Antibody Fv variants against a periplasmic hemin-binding protein

Target, a periplasmic hemin-binding protein from Gammaproteobacteria: MPLLQKVHQQIAQIPTQPLNKRVLFILSHGGMNTLVAGKQTAADGAIRAAGLQNAMQGFDHYRSMSQEGVVASLPDLVVISADGLKGMGGEAGLWKLPGLAQTPAGRHKQVLVIDDMALLGFGPRTPQAVITLRQKAEQLP

Starting Fv and first reference, numbered sequentially along each chain: VH: QVQLVQSGAEVKKPGSSVKVSCKASGGTEGYYAIHWVRQAPGQGLEWIGRIDTENGKTNYNQKFKGRATITADKSTSTAYMELSSLRSEDTAVYYCARGYPERMGTLAYWGQGTLVTVSS VL: QIQLTQSPSSLSASVGDRVTITCSASSSVTYMYWYQQKPGKAPKAWIYFTNKLQSGVPSRFSGSGSGTDYTLTISSLQPEDFATYYCQQDYNYIWTFGGGTKVEIK

All structures and binding outcomes here are computed predictions, not measurements.

(1) Combining heavy-chain E54A and E102S in the binder weakens predicted binding to the target. In the reference, Glu54 of CDR-H2 hydrogen-bonds to the backbone and side chain of target Ser64. Glu102 of CDR-H3 lies against target Thr41, Ala42 and Tyr62, bonding to the Ala42 backbone and to Tyr62. The candidate has no reliable pose. Its shorter side chains probably cannot reach these partners, although the two effects cannot be separated.

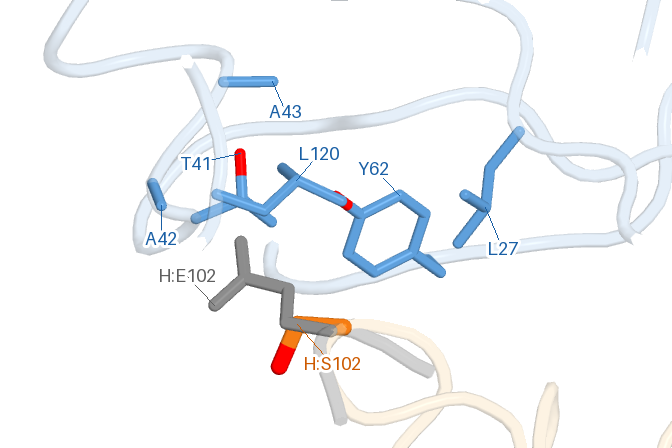
Heavy-chain E102S overlaid on the reference pose, with the old side chain gray, the new one orange and target residues, including Thr41, Ala42 and Tyr62, blue. Here and below, any dashes link polar atoms that lie close in one sampled model; the description keeps to bonds found in a majority of the models.

(2) Heavy-chain P101R with E102V is predicted to weaken binding. Pro101 of CDR-H3 rests on target Leu35 and Tyr62 in the reference, whereas the candidate cannot be placed with confidence. Arginine brings charge and flexibility to a largely hydrophobic patch, and valine lacks the hydrogen-bonding group of Glu102. Either change could account for the loss.

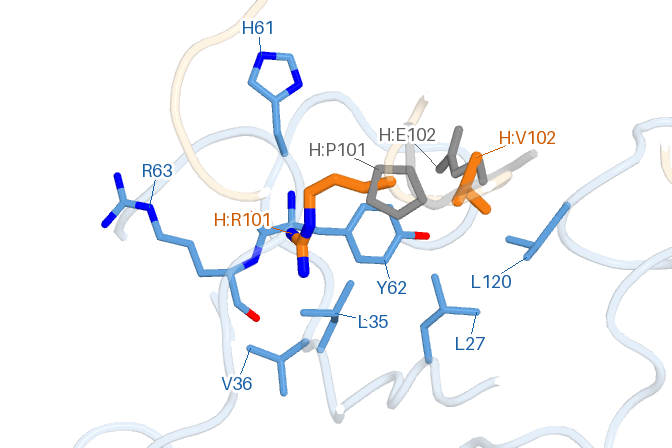
Heavy-chain P101R and E102V overlaid on the reference pose, near target Leu27, Leu35 and Tyr62.

(3) Under heavy-chain E102L, modelled binding to the target is worse. No dependable complex emerges, and here position 102 is the only change. Leucine offers nonpolar bulk but cannot reproduce the side-chain hydrogen bonds to target Ala42 and Tyr62, which suggests that filling the space is not enough.

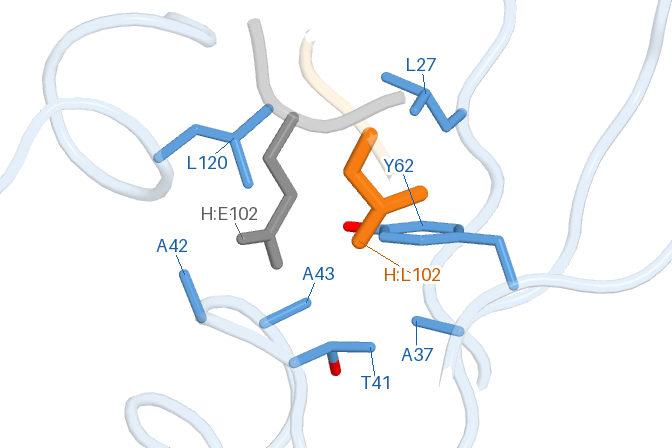
Heavy-chain E102L overlaid on the reference pose, near target Thr41, Ala42 and Tyr62.

(4) The candidate carrying heavy-chain E29D and light-chain T30N shows a loss in predicted affinity. In the reference, Glu29 of CDR-H1 leans on target His61, while Thr30 of CDR-L1 only grazes target His29 and Asp83. The new contacts are uncertain. Aspartate keeps the charge but may be too short to reach His61, and the light-chain mutation may also contribute.

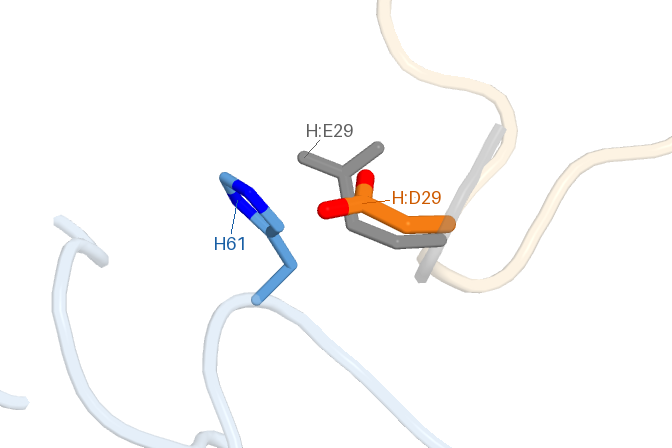
Heavy-chain E29D beside target His61.

(5) Introducing heavy-chain G30D and light-chain F49Y into the binder weakens its computed binding. Gly30 of CDR-H1 lies at the edge of target His61 and Tyr62, and Phe49 of CDR-L2 sits against target Met117. The candidate lacks a trustworthy pose. Replacing glycine may restrict the loop, and a tyrosine hydroxyl may be poorly accommodated beside methionine, but neither effect is isolated.

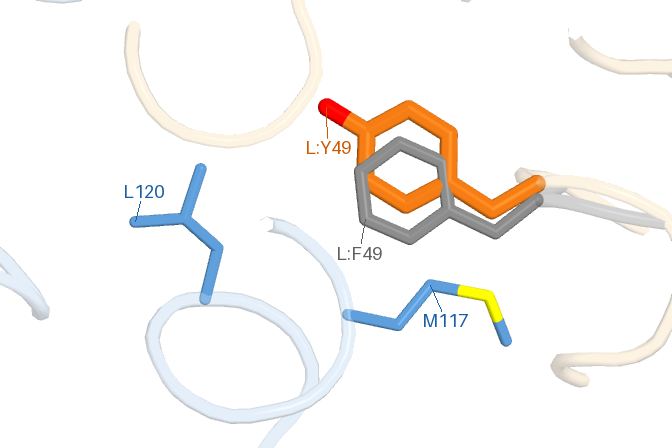
Light-chain F49Y overlaid on the reference pose, near target Met117 and Leu120.

(6) Heavy-chain R50Y with D52N, both in CDR-H2, is expected to weaken binding. In the reference, Asp52 hydrogen-bonds to target Asn33, which Arg50 only brushes. The mutations remove both charges and add an aromatic ring. This could disturb the polar surroundings of Asn33, although the candidate's placement is too uncertain to show it.

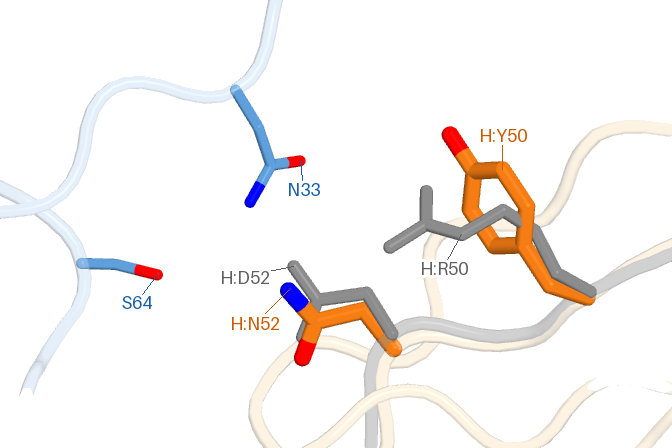
Heavy-chain R50Y and D52N overlaid on the reference pose, near target Asn33 and Ser64.

(7) With heavy-chain E102V alone, predicted binding is worse. The complex is again poorly defined, so valine is unfavorable even without P101R. Like serine and leucine, it lacks the carboxylate that glutamate presents to target Ala42 and Tyr62, a plausible common cause.

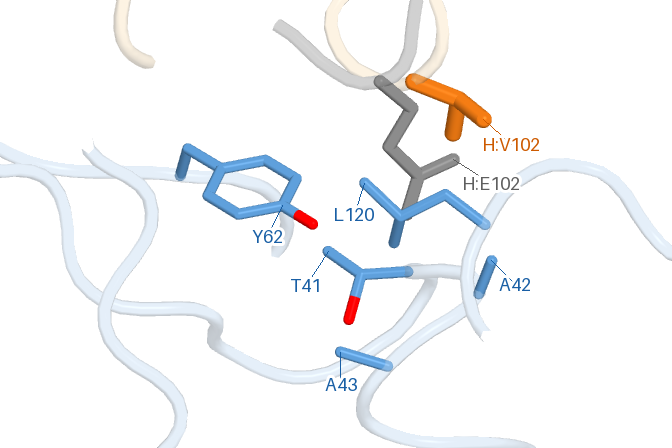
Heavy-chain E102V overlaid on the reference pose, near target Thr41, Ala42 and Tyr62.

(8) Heavy-chain G30F, assessed against the target, gives a loss in computed affinity. Glycine makes only marginal contact with target His61 and Tyr62, and the phenylalanine cannot be located reliably. Together with candidate 5, this suggests that the position needs glycine's small size or backbone freedom. The starting design remains the reference.

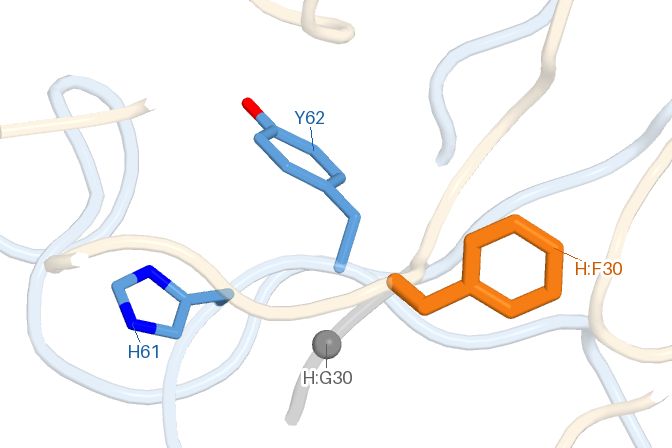
Heavy-chain G30F overlaid on the reference pose, near target His61 and Tyr62.

(9) Pairing heavy-chain M104Q with light-chain D90N in the binder greatly strengthens predicted binding. Met104 of CDR-H3 lies against target His29 and Asp116, whereas Gln104, in a shifted pose, contacts target Met32 and hydrogen-bonds to the Asn33 backbone. Position 90 of CDR-L3 trades a faint contact with target His29 for one with Met32. The glutamine amide plausibly suits the exposed loop backbone, but neither mutation is tested alone. Elsewhere, light-chain Tyr31 gains a hydrogen bond to target Asp83, light-chain Thr30 meets target Gly30, and heavy-chain Tyr31 moves its packing from target Tyr62 to Asn33. Heavy-chain Glu102 gives up its contact with target Thr41 and its bond to Ala42. This candidate becomes the reference.

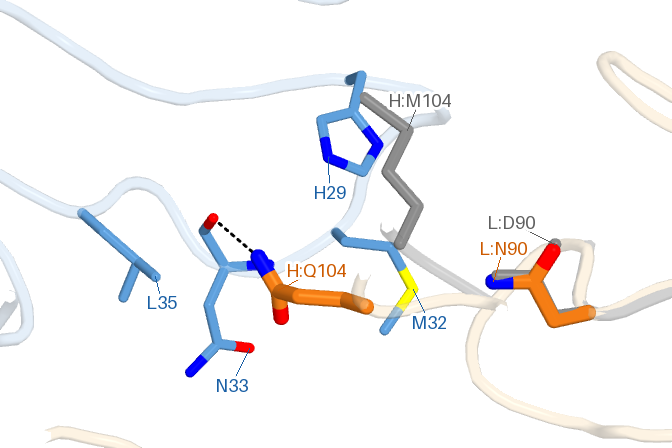
Heavy-chain M104Q and light-chain D90N near target His29, Met32 and Asn33, with the earlier binder overlaid on the new pose.

(10) Light-chain Y93T has essentially no effect on predicted binding. Tyr93 of CDR-L3 contacts target Met32 and hydrogen-bonds to the backbone and side chain of Asn33, while Thr93 sits against target Gly31. Light-chain Asn90 gains packing with target Met32, which may partly compensate, and light-chain Thr30 loses target Gly30. The mutation is not retained.

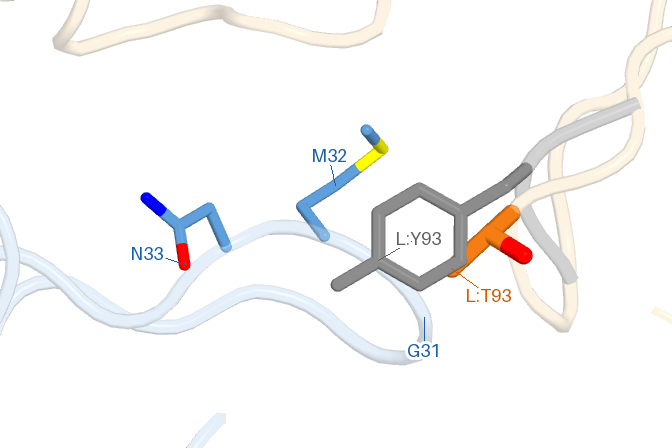
Light-chain Y93T beside target Gly31, Met32 and Asn33.

(11) Under light-chain F49G, computed binding to the target is far worse. In the current reference the Phe49 ring lies against target His29, and without it no credible pose is obtained. Glycine removes the whole packing surface and may also loosen CDR-L2.

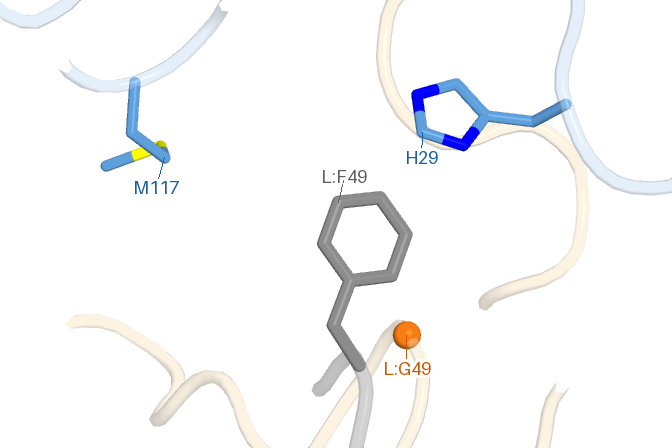
Light-chain F49G beside target His29 and Met117.

(12) The heavy-chain Y100T candidate shows a large gain in predicted affinity. Neither residue at this CDR-H3 position touches the target consistently. Light-chain Tyr31 gains contact with target Gly30, while heavy-chain Tyr31, heavy-chain Asp52 and light-chain Tyr93 lose hydrogen bonds to the side chain of target Asn33. These contacts do not explain the gain, though a smaller residue may let CDR-H3 settle more favorably. This candidate becomes the reference.

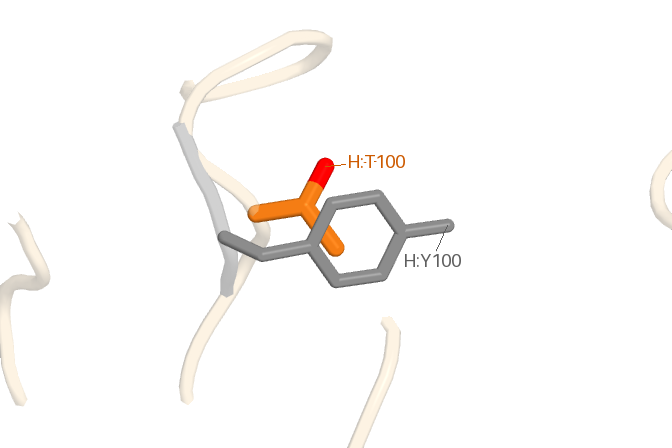
Heavy-chain Y100T, with no target residue close enough to be drawn.

(13) Light-chain Y31F in the binder weakens modelled binding to the target. Tyr31 of CDR-L1 contacts target Gly30 and Asp83 and hydrogen-bonds to the latter. Phe31 lies against target Asp83, Lys86 and Gly87 without that bond, and light-chain Phe49 loses contact with target Met117. Heavy-chain Tyr31 and Asp52 regain their bonds to target Asn33, and heavy-chain Gln104 reaches target Leu35, but these gains do not compensate. The hydroxyl probably helps to position the light chain.

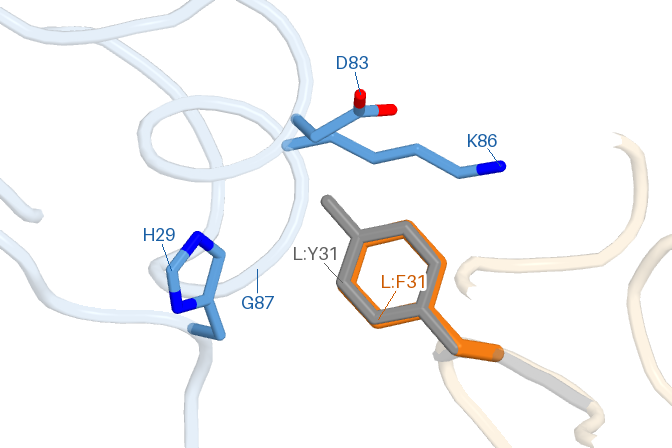
Light-chain Y31F near target Asp83, Lys86 and Gly87, with the earlier binder overlaid on the new pose.

(14) Heavy-chain P101T with Q104N is predicted to weaken binding sharply. In the reference, Pro101 rests on target Tyr62, and Gln104 engages target Met32 and the Asn33 backbone. The candidate has no well-defined binding mode. Asparagine keeps the amide but may fall short of its partner, while losing proline may relax CDR-H3. Their individual costs are unknown.

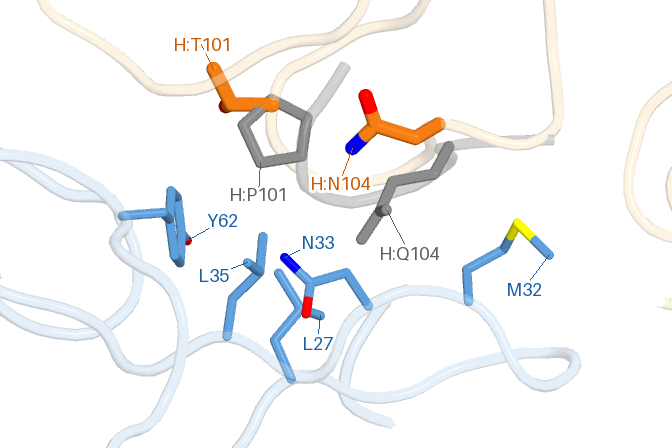
Heavy-chain P101T and Q104N overlaid on the reference pose, near target Met32, Asn33 and Tyr62.

(15) With heavy-chain E102M and light-chain Y31P, expected binding is much worse. In this reference Glu102 lies against target Leu27 and Tyr62, and light-chain Tyr31 against target Gly30 and Asp83. Neither replacement can be placed reliably. Proline removes the ring and its hydrogen bond to Asp83 and may distort CDR-L1, while methionine removes a charge from CDR-H3.

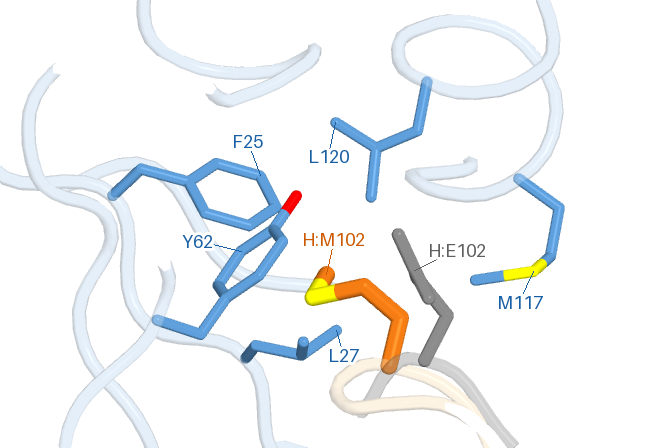
Heavy-chain E102M overlaid on the reference pose, near target Phe25, Leu27 and Tyr62.

(16) Light-chain T30S, assessed against the target, gives no appreciable change in computed affinity. Thr30 touches target Gly30, whereas serine, which lacks the methyl group, makes no persistent contact. That interaction therefore appears to contribute little. The reference keeps threonine.

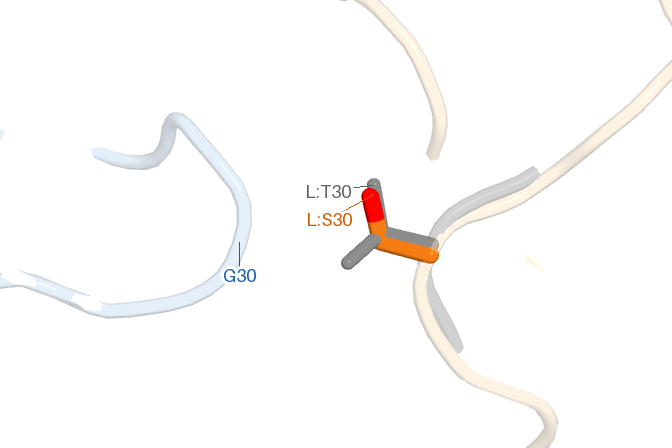
Light-chain T30S beside target Gly30.

(17) Heavy-chain E102M alone in the binder greatly weakens predicted binding. The reference's packing against target Leu27 and Tyr62 gives way to an uncertain pose, even with light-chain Tyr31 intact. Methionine is similar to glutamate in length, so the result again points to the carboxylate. Glu102 shows only packing in this reference, however, and its contacts do not fully explain the preference.

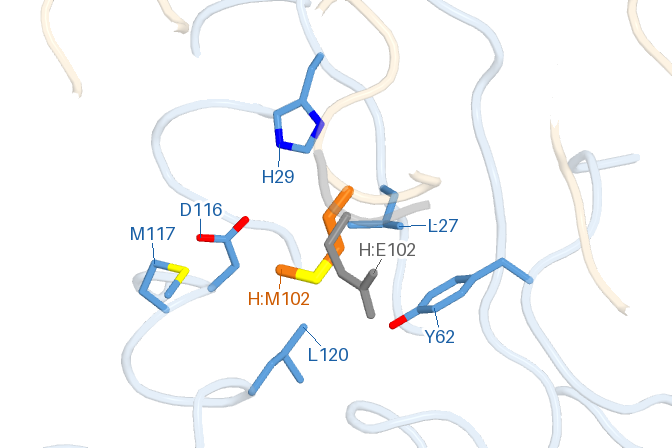
Heavy-chain E102M beside target Leu27, Tyr62 and Met117.

The best design overall is candidate 12, which carries heavy-chain Y100T and M104Q and light-chain D90N. It is predicted to bind far better than the starting Fv, and its interface is modelled with confidence.

Final sequence: VH: QVQLVQSGAEVKKPGSSVKVSCKASGGTEGYYAIHWVRQAPGQGLEWIGRIDTENGKTNYNQKFKGRATITADKSTSTAYMELSSLRSEDTAVYYCARGTPERQGTLAYWGQGTLVTVSS VL: QIQLTQSPSSLSASVGDRVTITCSASSSVTYMYWYQQKPGKAPKAWIYFTNKLQSGVPSRFSGSGSGTDYTLTISSLQPEDFATYYCQQNYNYIWTFGGGTKVEIK

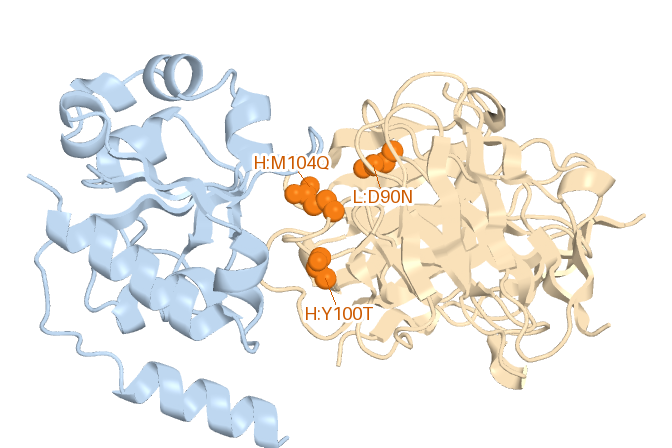
The whole final complex, with the target pale blue, the binder pale orange and the side chains that differ from the start as orange spheres.

The predictions favor a binder that surrounds the target loop from His29 to Asn33 with aromatic and neutral amide side chains. Heavy-chain Gln104 and light-chain Asn90, favored as a pair, join light-chain Tyr93 and Trp95 around target Met32, and Gln104 bonds to the Asn33 backbone. Light-chain position 31 is best served by tyrosine, whose hydroxyl reaches target Asp83, and position 49 by phenylalanine against target His29 and Met117.

Around target Tyr62, the predictions favor glutamate at heavy-chain position 102 and glycine at heavy-chain position 30. Heavy-chain Pro101, Glu29 and Glu54 meet target Tyr62, His61 and Ser64, respectively, and appear worth keeping, though the evidence comes only from paired mutations. Heavy-chain Tyr31, which is never varied, adds packing with target Asn33 and Leu35 and a backbone bond to Tyr62. Away from direct contact, threonine is preferred to tyrosine at heavy-chain position 100.

Light-chain T30S and Y93T are tolerated, and hydrogen bonds to the side chain of target Asn33 appear dispensable in the later designs. The predictions argue against uncharged replacements for heavy-chain Glu102, added bulk at heavy-chain Gly30, and removal of either the light-chain Phe49 ring or the light-chain Tyr31 hydroxyl.